# Shaping a Minibinder for a Lacticaseibacillus DUF1642 Protein

The target is a DUF1642 domain-containing protein from Lacticaseibacillus, possibly one domain of a larger chain. The site considered here combines strands, loops and helical segments, with a mixture of aromatic and polar side chains.

Target sequence: MNEEKLYAVKNDEGQWADPCYTFGSGAWVTPDKAEREEDAKHHGGHVVTLIEEPKKVVVSAEEAEMLKRAKDTTIWPPASVIASYAYEAEKDSSDAEALLEDRLMRAYVNGLMVEKPKRYSVKVPHTDDSYFYKVDDEYCNAGDSYYLKGMTDKKWFTEAEIEHYGLQDCKKEEVTDDAD

Starting binder sequence: SRDIFALLANPADADLEDLAEIVELSAEVLRDGDDERERAFLRRFRARNHRHDARYAREHGAEELAREIEEAFQ

Here is the predicted structure of the unmutated complex.
């Protein structure tokens, strides 16, 4: 499906024509290409086609690392890196392999967002209602659910953070975005 | 004697007496405890947090307690 296109006039100095035919910082856009073509003919500059920025594709951390390798390689075509990854990941289904490859190619071209890792609340052992929270890079403290009510990211841990703070042996409960 | 986990459940920094008790009770659990998950937790958690506790003790003039914390949980 084609994205809706808008048109503006820009001069060679990178300035945009405004409704008063003055070149400056503000673009005067229209879906009517012919109108801006006529403006450029009479006032100088050239027509620039504008589209909405493509959506970034959500990928896993592993997929993001692979895509970084594909962008950084000087030996292999990036398409070959992505295709090999998709083949290895979806050996049992060529349809799944094709869908994965397509999504990763779109992530490569349009940009990516790394999937947020799962987050957990972490309970202080032998308590009914006491949970850890992060104070700084080295220190965790604890409080009950009422004390922590106003906290957001400090009271929720990724798996990596649980290991970093030495909390692997505590009871954890996955936080869902629905709680927000 | 007080439960080590009840001491750890407080949201604010413990006073110096509570820190000394935490060190003593943690050492007891690590030496004599029969719950390996609790011992593993204390071993890992105290190893990560002892620097903050030692710094707090020094800031409040308890240099000997700070050294004790650092020696017990390095």

The binder has 74 residues, so every residue numbered above 100 belongs to the target. Each mutant is made from, and compared with, the best design so far, called the template. All structures and outcomes are computed predictions, with no binding measurements behind them.

## Helix 3 and the target's loops

The first mutant combines p.Glu38Asp and p.Ala40Ser, and it ranks far higher than the starting design. The starting binder cannot be placed reliably on the target, whereas the mutant can. Its Asp38 lies against target His126 and hydrogen-bonds to it, while Ser40 hydrogen-bonds to target Asp169. Serine supplies a hydroxyl that alanine lacks, and the shorter aspartate may hold its carboxylate at a better distance from the histidine. Their contributions cannot be separated, and both enter the template.

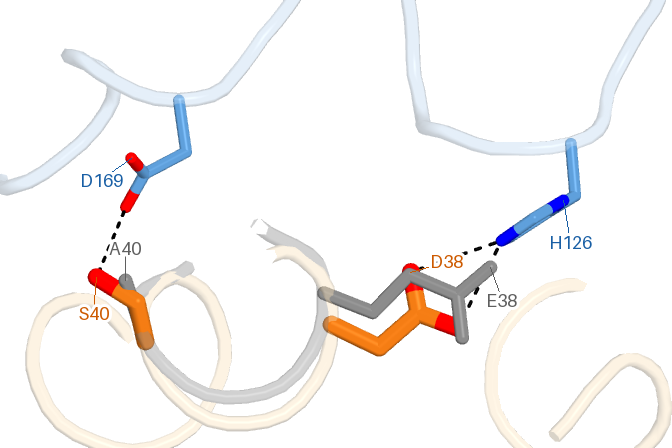
The p.Glu38Asp and p.Ala40Ser mutations beside target His126 and Asp169, with old side chains gray, new ones orange and target residues blue. Only one of the repeated predictions is pictured each time, with dashes for its possible hydrogen bonds; the discussion ignores those that don't recur across predictions.

## Helix 1 and the target's strand

In helix 1, p.Pro11Leu with p.Ala12Lys is expected to help. Pro11 only grazes target Ala142 and Tyr147, and Ala12 has no lasting contact. Both new residues form main-chain hydrogen bonds with Ala142. Leu11 also rests on Asn141, while Lys12 makes a backbone hydrogen bond to Asn141 and lies along Gly143 and Tyr147. Proline lacks an amide hydrogen and restricts the backbone, so its removal may ease pairing with the target's strand. Both mutations are kept.

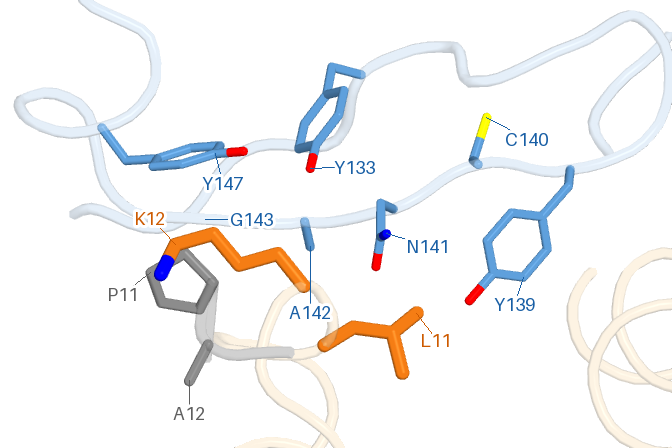
The p.Pro11Leu and p.Ala12Lys mutations near target Asn141, Ala142 and Tyr147, with the old binder overlaid on the new pose.

## Along the face of helix 3

A mutant carrying p.Arg51Lys and p.His52Met scores below the template. Lys51 reaches target Tyr139, where Arg51 has no stable partner, and Met52 takes over histidine's contact with the same ring. Binder Arg48 also gains contact with target Gly166. These contacts do not explain the decline, and the template stands.

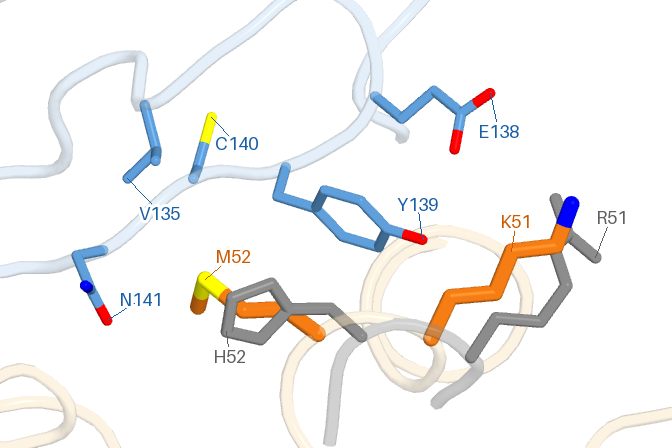
The p.Arg51Lys and p.His52Met mutations near target Glu138, Tyr139 and Asn141.

For p.Arg37Glu with p.Phe41Glu, the predicted effect is strongly negative. In the template, Arg37 hydrogen-bonds to the backbone of target Asp169, and Phe41 sits among Pro125, Phe132 and Cys170. The mutant has no dependable placement and is discarded. A likely reason is that it trades a ring for a charge on a nonpolar patch while bringing carboxylates toward the acidic Asp169.

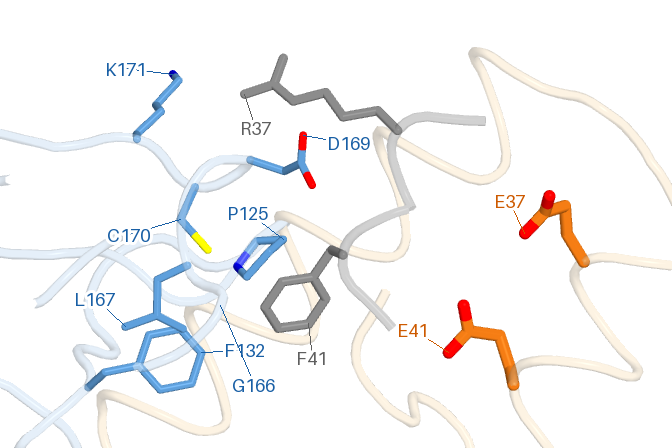
The p.Arg37Glu and p.Phe41Glu mutations overlaid on the template's pose, with target Pro125, Phe132, Asp169 and Cys170.

## The surface shared by helices 1 and 3

Pairing p.Lys12Tyr with p.Phe41Val gives a mutant that ranks lower. Tyr12 keeps most of lysine's contacts but loses the main-chain bond to target Ala142. Val41 touches Pro125, Asp169 and Cys170 but no longer reaches Phe132 or makes the backbone bond to Asp169. Elsewhere, binder Phe5 gains contact with Val124 and Ala9 bonds to the Gly143 backbone, while Arg44 leaves Gln168. Valine may be too small for this patch, although either mutation could be responsible. Neither is retained.

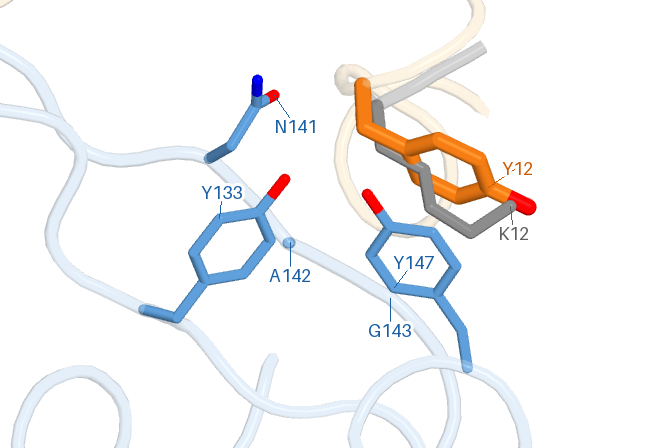
The p.Lys12Tyr mutation beside target Asn141, Gly143 and Tyr147.

With p.Lys12Glu and p.Phe45Leu, the design is expected to be a much weaker binder. No convincing complex emerges, so the template is unchanged. Its Phe45 rests on target Phe132 and Leu167, a surface that leucine may cover less well. Glutamate also reverses the charge at position 12 and offers less hydrocarbon chain to lay against Tyr147.

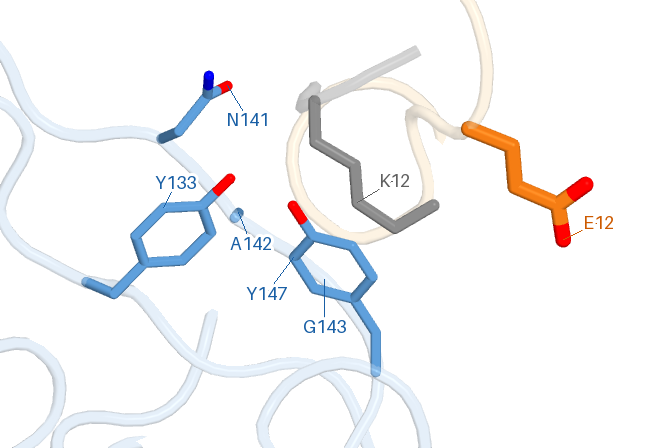
The p.Lys12Glu mutation overlaid on the template's pose, near target Asn141, Gly143 and Tyr147.

The combination of p.Leu8Lys and p.Arg48Tyr scores far below the template. It too lacks a reliable pose and is set aside. Binder Leu8 only brushes target Val124 and Ala142, but Arg48 hydrogen-bonds to the backbones of Asp137, Glu138 and His164 and leans on Tyr165. Tyrosine cannot reproduce arginine's spread of hydrogen-bond donors, which may explain the loss. A charge at position 8 could also disturb the binder's own packing.

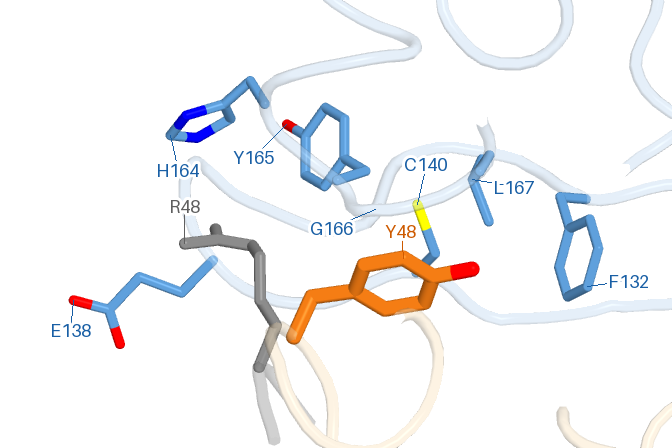
The p.Arg48Tyr mutation overlaid on the template's pose, among target Glu138, His164 and Tyr165.

Together, p.Leu11Trp and p.Lys12Met are expected to hurt. Both new residues preserve the earlier contacts, and Trp11 adds a hydrogen bond to target Tyr139, so the contacts offer no explanation. Tryptophan's bulk or the loss of lysine's charge may matter. The template keeps Leu11 and Lys12.

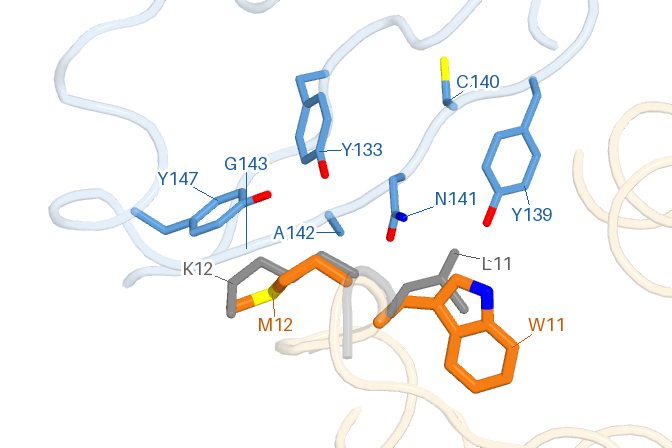
The p.Leu11Trp and p.Lys12Met mutations beside target Tyr139, Asn141 and Tyr147.

The mutant with p.Phe5Met and p.Arg44Val ranks far lower. Its position on the target becomes uncertain, and it is dropped. In the template, Phe5 lies against the rings of target Pro125 and His126, while Arg44 runs along Gly166 and Gln168 to form a salt bridge with Asp169. Methionine lacks a flat face and valine has neither reach nor charge, so both changes may contribute.

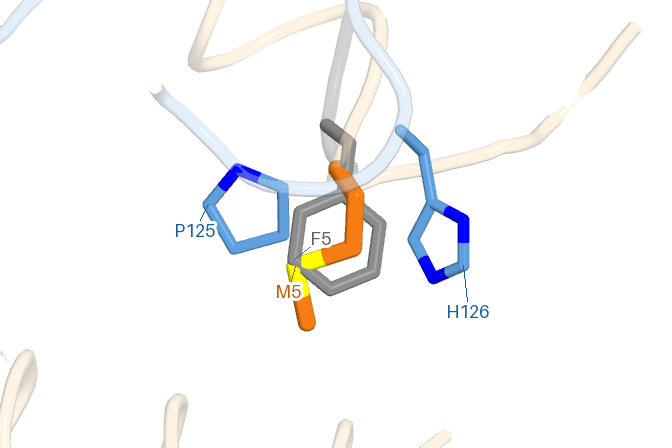
The p.Phe5Met mutation overlaid on the template's pose, next to target Pro125 and His126.

The predicted effect of p.Ala9Ser with p.Arg44Tyr is large and negative. Binder Ala9 makes a backbone hydrogen bond to target Ser130, and Ser9 still bonds to that residue. Tyr44 touches Gly166 but gives up the Gln168 contact and the Asp169 salt bridge. The missing charge pair is a plausible cause, though it is not isolated. Neither mutation is carried forward.

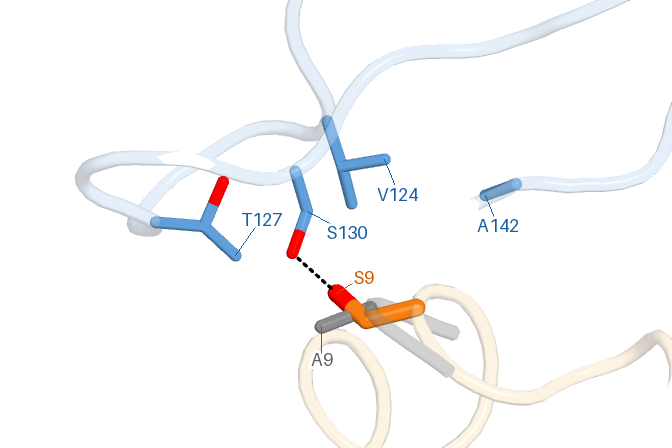
The p.Ala9Ser mutation near target Val124, Thr127 and Ser130.

Introducing p.Lys12Arg and p.Arg37Gln leaves the ranking about the same. Gln37 preserves the hydrogen bond to the backbone of target Asp169, suggesting that a neutral donor can serve here. Arg12 stays on Asn141 and Tyr147 but loses the Ala142 bond and the Gly143 contact, so these may be dispensable. Binder Arg48 may also compensate, gaining a bond to the Glu163 backbone and contact with Gly166. The template is not replaced.

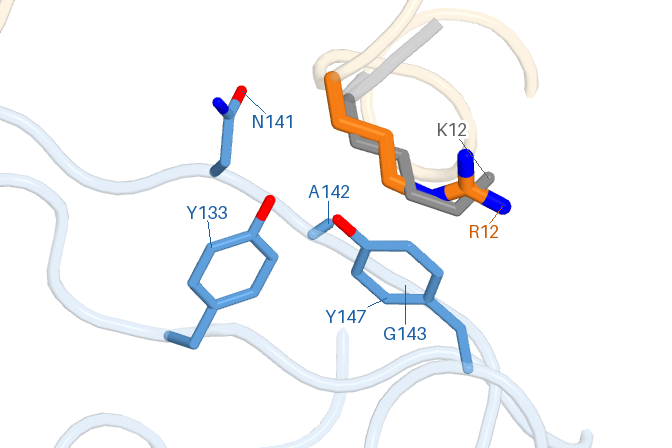
The p.Lys12Arg mutation beside target Asn141, Ala142 and Tyr147.

## Around target Asp169

A mutant bearing p.Asp34Glu and p.Arg44Lys scores above the template. Position 34, in a binder loop, has no persistent target contact with either side chain. Lys44 does what arginine does, lying along target Gly166 and Gln168 and pairing with Asp169. The contacts at these positions therefore leave the gain unexplained, but they suggest that either long, positive side chain suits position 44. This mutant becomes the template.

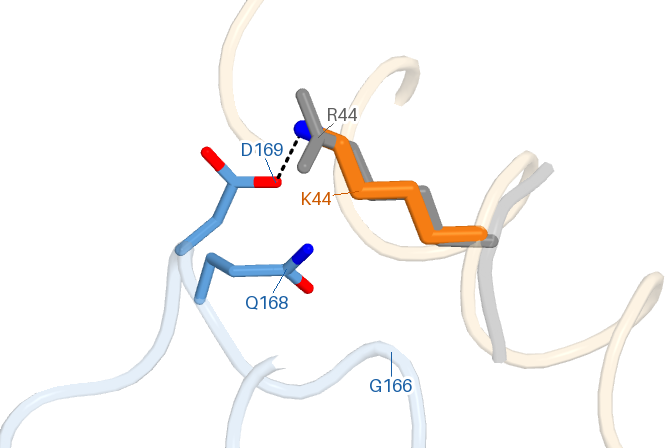
The p.Arg44Lys mutation beside target Gly166, Gln168 and Asp169.

## The strand and its neighboring rings

The pair p.Phe5Ile and p.Lys12Gln is expected to hurt considerably. Ile5 still meets target Pro125 and His126. Gln12 keeps its links to Asn141 and Tyr147 but loses Ala142 and Gly143. Binder Ala9 also loses its bond to Ser130, and Leu11 its packing against Ala142. Losses spread along helix 1 suggest that the whole segment sits less snugly, and neither mutation is adopted.

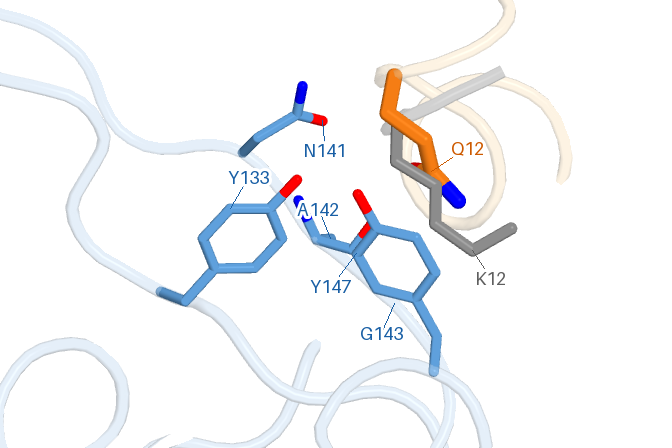
The p.Lys12Gln mutation near target Asn141, Ala142, Gly143 and Tyr147.

Combining p.Leu11Thr with p.Arg51Ile yields a design expected to be a weaker binder. Thr11 adds hydrogen bonds to target Asn141 and the Ala142 backbone but lacks leucine's packing against Ala142. Ile51 loses arginine's marginal contact with Glu138. Polar groups must shed water to pair at an interface, so the new bonds may not repay the lost nonpolar contact. The template stays as it is.

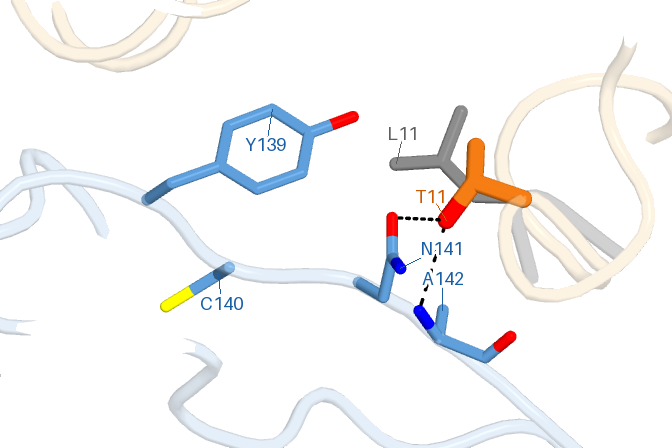
The p.Leu11Thr mutation beside target Tyr139, Asn141 and Ala142.

With p.Leu11Trp and p.Phe45His, the mutant ranks far lower. Trp11 engages target Tyr139 and Asn141 but loses Ala142. Nearby, binder Lys12 loses its Ala142 bond and Gly143 contact, and Ala9 its Ser130 bond. His45 still touches Phe132 and Leu167 and adds a hydrogen bond to the Tyr165 backbone. A polar ring may suit that nonpolar surface poorly, although the loosening of helix 1 could matter as much. Both mutations are rejected.

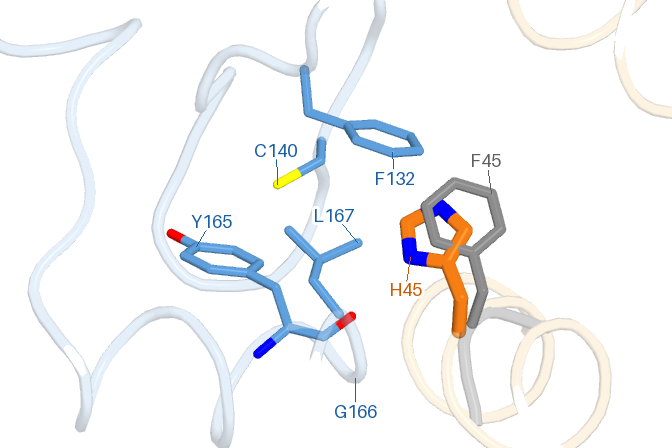
The p.Phe45His mutation among target Phe132, Tyr165 and Leu167.

## The complete interface

The best design carries p.Pro11Leu, p.Ala12Lys, p.Asp34Glu, p.Glu38Asp, p.Ala40Ser and p.Arg44Lys. It ranks far higher than the start, and its interface is predicted with confidence.

Final binder sequence: SRDIFALLANLKDADLEDLAEIVELSAEVLRDGEDERDRSFLRKFRARNHRHDARYAREHGAEELAREIEEAFQ

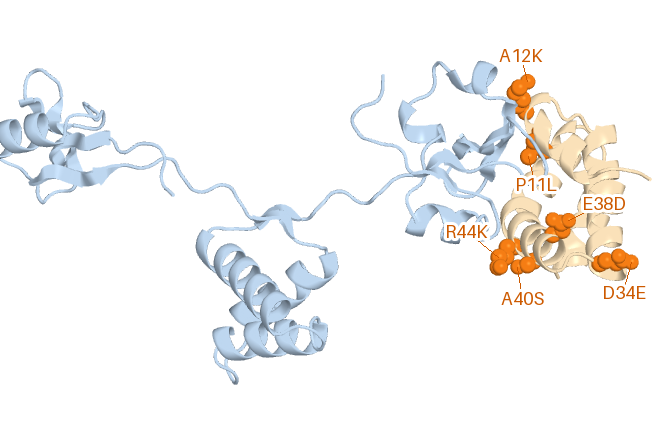
The final complex, with the target pale blue, the binder pale orange and side chains that differ from the start as orange spheres.

On helix 1, the predictions favor phenylalanine at position 5 against target Pro125 and His126, leucine at 11 beside Asn141 and Ala142, and lysine or arginine at 12 along Tyr147. Backbone hydrogen bonds from positions 9, 11 and 12 tie this segment to the target's strands.

On helix 3, they favor phenylalanines at 41 and 45 around target Phe132, bordered by polar residues. Aspartate at 38 meets His126, while a hydrogen-bond donor at 37, serine at 40 and a long, positive side chain at 44 converge on Asp169. Binder Arg48 bonds to the backbone at Glu163 and His164, and Asn49 and His52 rest on Tyr139.

The predictions disfavor replacing these phenylalanines with aliphatic or polar residues, placing acids at 12, 37 or 41, putting tryptophan or threonine at 11, and removing the positive charge at 12, 44 or 48. Because the mutations come in pairs, each positional preference remains an inference. Overall, the higher-ranking designs preserve nonpolar packing and charge pairing, and an added hydrogen bond does not guarantee a predicted gain.